# Editing a minibinder against an HTH merR-type domain-containing protein

The target is an HTH merR-type domain-containing protein from Actinomycetota.

Target sequence: MTAPRYVLARRPEMQLDVFARRCGLHPDMVRRLVALGLLACSRDAGGQPMFEPSALATVARIQRLRRGLGLNYAAIGLVLDLLDRIDELESASRRRRTSLWTSTS

Starting binder sequence: DDDLEEKLLKMLRKFKRMLDRNELIMEFFFRKLRRIKDDDGDGDGDDEEKKLRKAIKKYMKKFNKKLFKLIKKILKIMKKIAEEEEEENN

Backbone model:
Amino acid sequence: MTAPRYVLARRPEMQLDVFARRCGLHPDMVRRLVALGLLACSRDAGGQPMFEPSALATVARIQRLRRGLGLNYAAIGLVLDLLDRIDELESASRRRRTSLWTSTS
Amino acid sequence: DDDLEEKLLKMLRKFKRMLDRNELIMEFFFRKLRRIKDDDGDGDGDDEEKKLRKAIKKYMKKFNKKLFKLIKKILKIMKKIAEEEEEENN
């Protein structure tokens, strides 16, 4: 049995109203997250925001942090930036360690 | 330069550990709040809920104070690293 192919899999982006409903947020809040730089979007030919499915996970992450920390969205942005910095530094360290193992063998 | 980057990584790892522990503690608090609301049939739950919400607020205030002290230290090290990179490029 082959996996079914869906038209939705070829159209990953969502319009603002659909995206907001899936996040459980008012569209104005989604616009605010975009304006604050916490959420990326693209724009269609008419200038309307469009959101990839991965943006749902981004919003969920933001809401978990906000709920658990009680911080404003600007402070949540800083927290996310610091967490991303860990991954950057650890990835660079991992690549350097791999090169050392290759040299010693 | 390498000493500052290692110090930065250590502080960022501590930052993440604090956030991870806070998430578990807050999950415990929110679960307890749900139990109180689900079991409240005779009004005693309102007093218990109020006490728990006050404890949560006190915990969050203390946690956020410690967290922002660490963030300030991290930002200071990041600024030093950026300044050293500018000096090396000039």

All structures and binding outcomes here are computational predictions, and none has been measured.

## Trial 1: L8S, L12F and F63L

L8S, L12F and F63L were predicted to be strongly deleterious. In the starting binder, L8 lay against target L89, L12 against target L82, R85 and I86, and F63 against target L69. The variant could not be placed reliably, but a polar serine and reshaped hydrophobic side chains may have spoiled that fit.

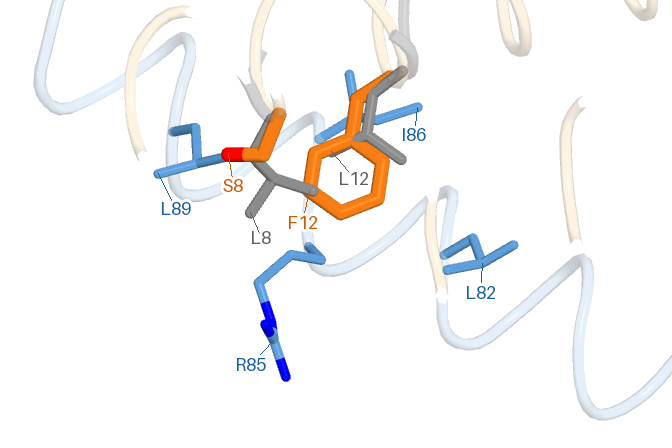
L12F and L8S near target L82, R85, I86 and L89, with old side chains gray, new ones orange and target residues blue. These views use one predicted model apiece and draw its polar contacts as dashes; the text follows the consensus of the predictions, so the two can differ.

## Trial 2: E23Q, M26L and N64D

With E23Q, M26L and N64D, the design was expected to be a much weaker binder. E23 had grazed target R64, M26 had covered target G68, and binder N64 had hydrogen-bonded to target L69's backbone. No dependable complex emerged, though aspartate's lack of a side-chain hydrogen-bond donor was one possible cause.

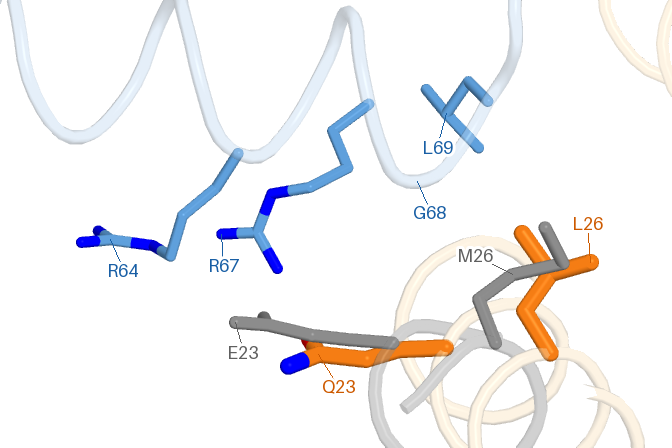
M26L and E23Q beside target R64, R67, G68 and L69.

## Trial 3: L9R, L12V and F63L

L9R, L12V and F63L were predicted to be highly deleterious, leaving the binding mode uncertain. L9 had rested against target L89 and E90. Arginine might have suited the glutamate, but the set also shrank the hydrophobic side chains facing target L82 and L69.

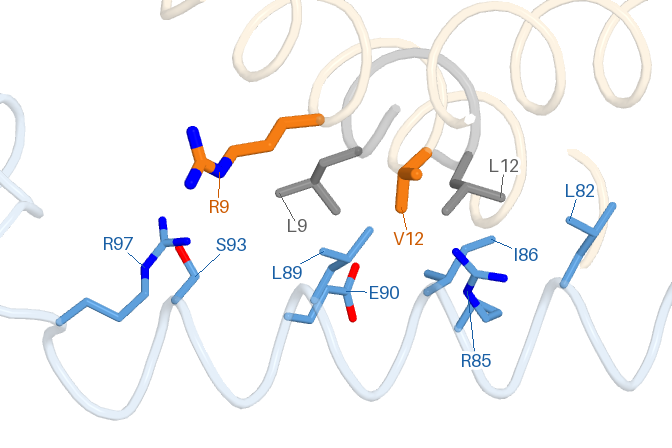
L12V and L9R near target L82, R85, I86, L89 and E90.

## Trial 4: F15W, F30Q and A55I

F15W, F30Q and A55I gave what was expected to be a weaker binder. W15 kept phenylalanine's contacts with target V79, L82 and L83, while position 55 stayed off the interface. Q30 lost the ring's contact with target R67, a plausible but unisolated cause.

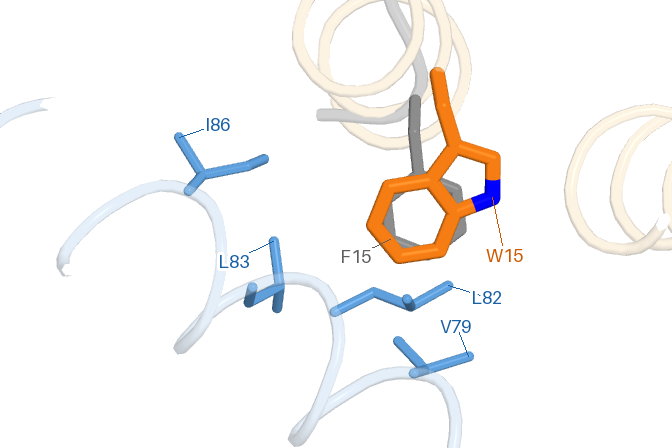
F15W against target V79, L82, L83 and I86.

## Trial 5: L12K, K16V and M26V

A large drop in binding was predicted for L12K, K16V and M26V. K16 had stretched along target L83 and I86. Valine offered less reach there and at position 26, while K12 brought charge to a largely hydrophobic patch. Without a trustworthy complex, these explanations remained inferences.

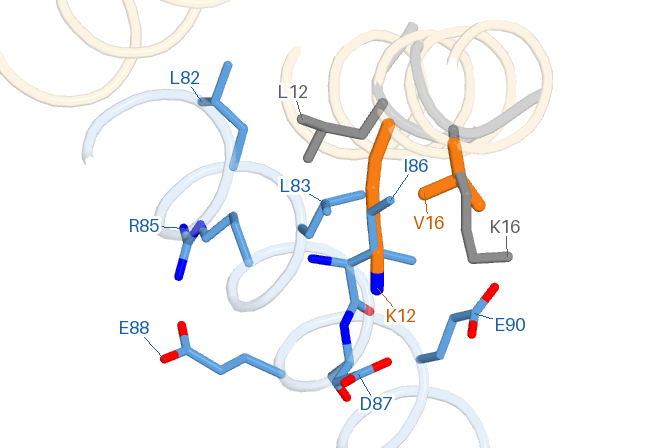
L12K and K16V, overlaid on the parent's pose, near target L82, L83, R85 and I86.

## Trial 6: R13F, F15Q and R34I

R13F, F15Q and R34I together were predicted to be severely deleterious, and no convincing pose was found. R34I removed a positive charge near target R67. However, R13F ruled out the salt bridge to target E90, and F15Q offered a polar amide to target V79, L82 and L83, probably outweighing any relief.

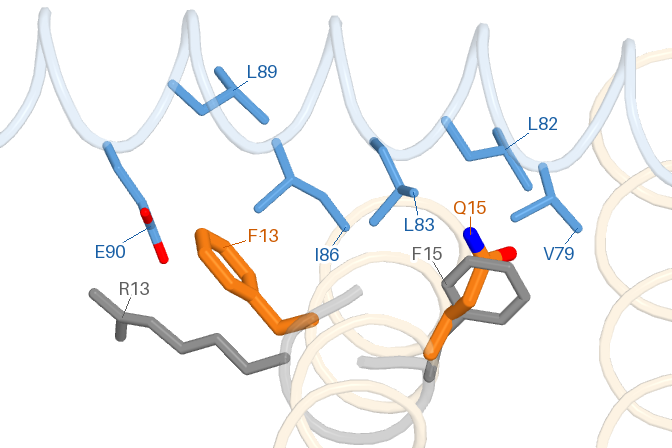
F15Q and R13F near target V79, L82, L83 and E90.

## Trial 7: E23L, A55I and M60R

E23L, A55I and M60R were predicted to be beneficial. Where glutamate had only brushed target R64, L23 nestled against target R64, L65 and L69. R60 kept methionine's contact with target L69, reached G70 and hydrogen-bonded to R67's backbone. I55 remained away from the target.

Nearby, binder E27 gained a salt bridge to target R64, and binder L19 shifted from target L69 to L65. Binder N22 lost its hydrogen bond to target G68's backbone, and F30 left target R67. The new hydrophobic and polar contacts presumably outweighed those losses, and all three edits entered the parent sequence.

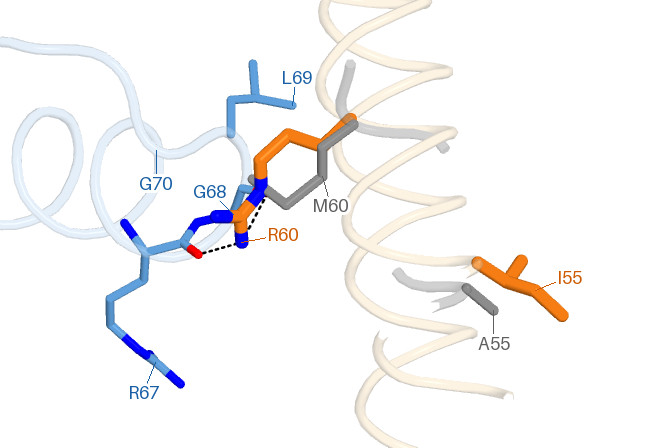
M60R and A55I, shown with target R67, G68, L69 and G70.

## Trial 8: F15L, K16H and M26Q

The variant carrying F15L, K16H and M26Q was expected to be a far weaker binder. Its placement was unresolved, but the edits plausibly reduced nonpolar coverage of target V79, L82, L83, I86 and G68 by substituting smaller or more polar groups.

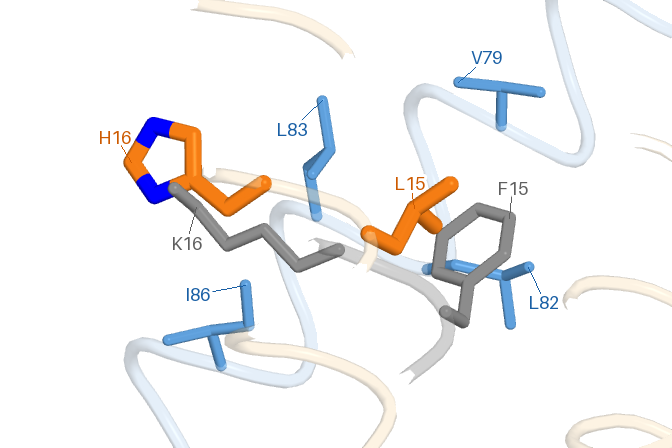
F15L and K16H beside target V79, L82, L83 and I86.

## Trial 9: L8H, L12Y and R60E

L8H, L12Y and R60E were predicted to be strongly deleterious, with no reliable arrangement of the chains. Polar rings replaced the leucines facing target L82, I86 and L89. Glutamate also could not donate a hydrogen bond to target R67's backbone as R60 could, so several edits were suspect.

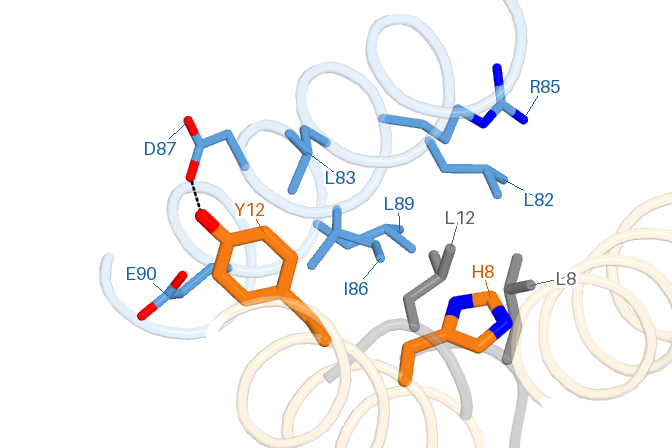
L12Y and L8H near target L82, R85, I86 and L89.

## Trial 10: L19F, E27A and N64L

L19F, E27A and N64L were expected to make a much weaker binder. Phenylalanine may have crowded L19's site against target L65, V79 and L83, although the complex was too uncertain to tell. The other edits removed the groups behind the salt bridge to target R64 and the hydrogen bond to target L69.

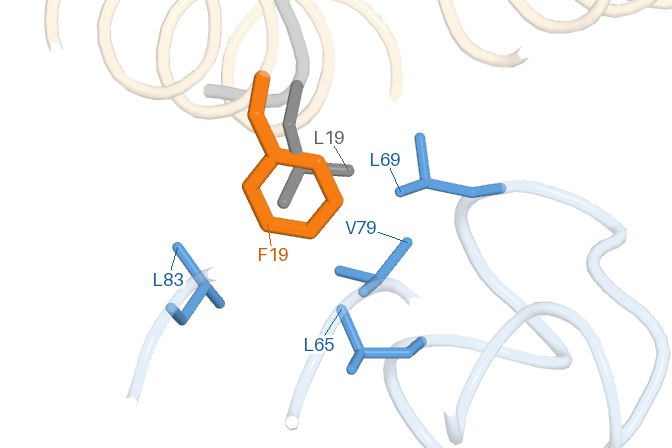
L19F among target L65, L69, V79 and L83.

## Trial 11: K16Q, E27L and R60Y

K16Q, E27L and R60Y were predicted to be very deleterious, and yielded no credible pose. Leucine could not pair electrostatically with target R64, and a rigid tyrosine may have fitted target R67 through G70 less well than a flexible arginine. Q16 also offered a shorter chain to target L83 and I86.

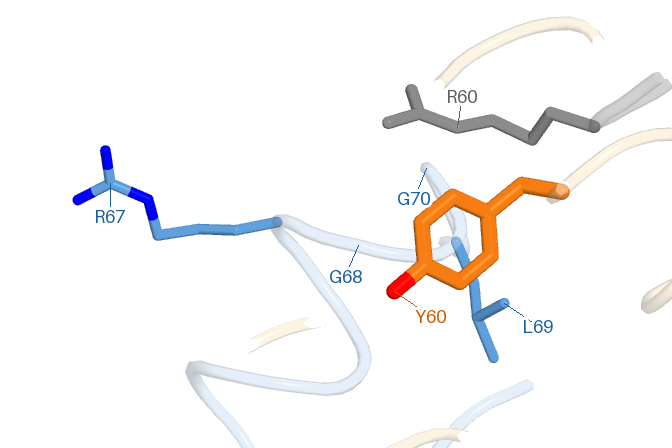
R60Y beside target R67, G68, L69 and G70.

## Trial 12: F15Y, L23Y and E27D

Predicted binding fell sharply with F15Y, L23Y and E27D. The tyrosines brought hydroxyls toward hydrophobic surfaces around target V79 and L65, while aspartate kept the charge but shortened the reach toward target R64. No well-defined complex was available to separate these possibilities.

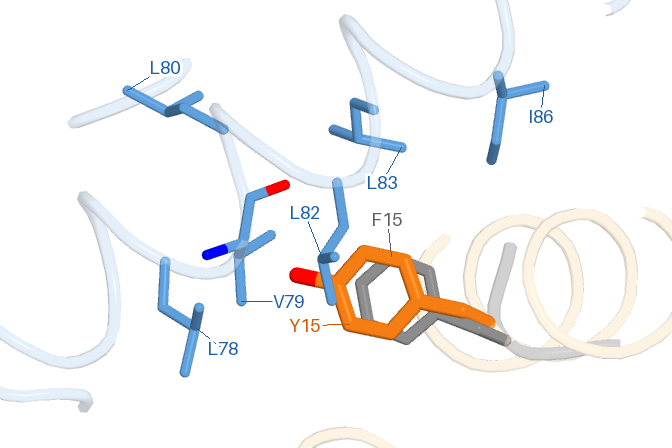
F15Y, overlaid on the parent's pose, near target V79, L82, L83 and I86.

## Trial 13: N22A, K57R and N64Q

N22A, K57R and N64Q were predicted to be neutral. Position 22 still only skimmed target L69, and position 57 made no lasting contact. Binder Q64 kept the hydrogen bond to target L69's backbone, added one to G70's and touched target L71. Binder F63 and L67 also gained contacts, with target L69 and L71 respectively. These additions did not explain the flat result, and the parent sequence was retained.

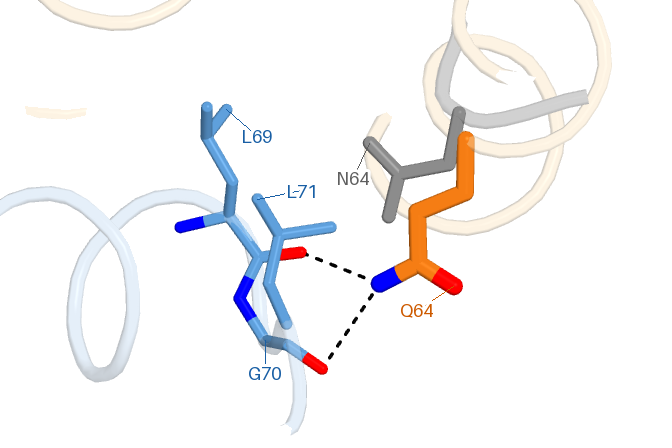
N64Q beside target L69, G70 and L71.

## Trial 14: K7E, F15W and M78Q

K7E, F15W and M78Q produced what was expected to be a stronger binder. W15 covered target V79, L82 and L83 and now reached I86. Binder Q78 traded methionine's contact with target L82 for a hydrogen bond to target R85, while position 7 stayed clear. Binder F30 picked up target G68, and L19 lost target L65.

The broader ring and new hydrogen bond may both have helped, though F15W had also appeared in trial 4's predicted weaker binder, so it could not be credited alone. All three edits joined the parent sequence.

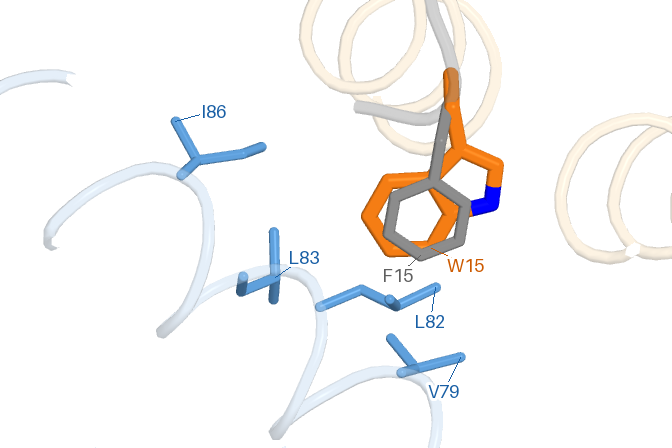
F15W against target V79, L82, L83 and I86.

## Trial 15: E6I, L23A and E27Q

E6I, L23A and E27Q were predicted to be strongly deleterious. Position 6 remained outside the interface. A23 lost leucine's contacts with target R64, L65 and L69, and Q27 lost the salt bridge to R64. Binder L19 gained target L65, F63 gained target L69, and F30 moved from target G68 to R67, apparently without compensating.

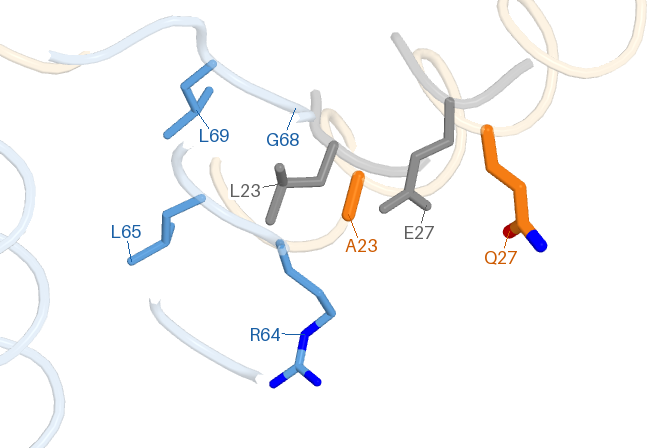
L23A and E27Q near target R64, L65, G68 and L69.

## Trial 16: E5R, L12V and M26V

With E5R, L12V and M26V, a far weaker binder was expected. V12 kept target I86 but lost L82 and R85, suggesting that valine was too short. R5 gave up a marginal contact with target L89. V26 still met target G68, but binder F30 lost G68 and R60 lost target G70.

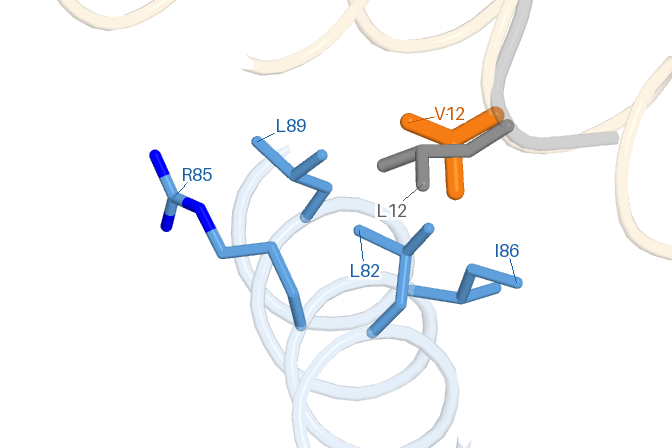
L12V near target L82, R85, I86 and L89.

## The resulting design

The best design came from trial 14 and carried K7E, F15W, E23L, A55I, M60R and M78Q. It was expected to be a much stronger binder than the start, with a confidently predicted interface.

Final binder sequence: DDDLEEELLKMLRKWKRMLDRNLLIMEFFFRKLRRIKDDDGDGDGDDEEKKLRKIIKKYRKKFNKKLFKLIKKILKIQKKIAEEEEEENN

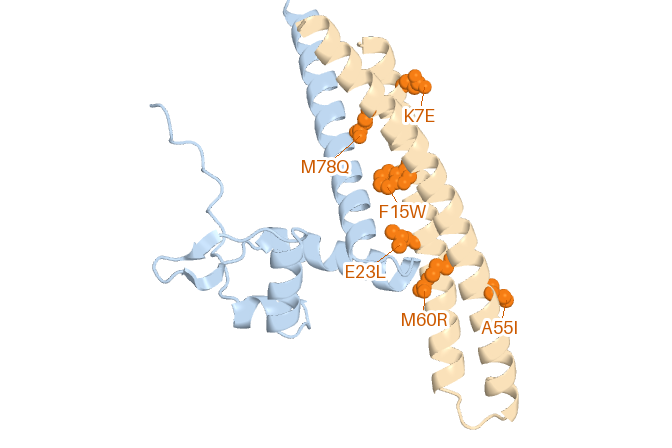
The whole final complex, with the target pale blue, the binder pale orange and side chains that differ from the start as orange spheres.

## What this target wants from a binder

Because edits came in groups, individual preferences remain inferences. Along the target's helical face from V79 to L89, the predictions favor leucines at binder positions 8, 9, 12 and 19, a large aromatic such as tryptophan at 15, and lysine's long chain at 16. At the edges, binder R13 paired with target E90, and Q78 with target R85.

Around target R64 through L71, they favor leucine at binder position 23, glutamate at 27 for the salt bridge, and nonpolar cover from M26 and F30. The target's backbone there suited hydrogen-bond donors: arginine at binder position 60, and asparagine or glutamine at 64. Binder F68 and I71, never edited, covered target L71, A75, L78 and L82.

The predictions argue against replacing L12, shrinking position 15 or giving it a polar amide or hydroxyl, trimming L23 to alanine, neutralizing or shortening E27, and removing the donors at binder positions 60 and 64.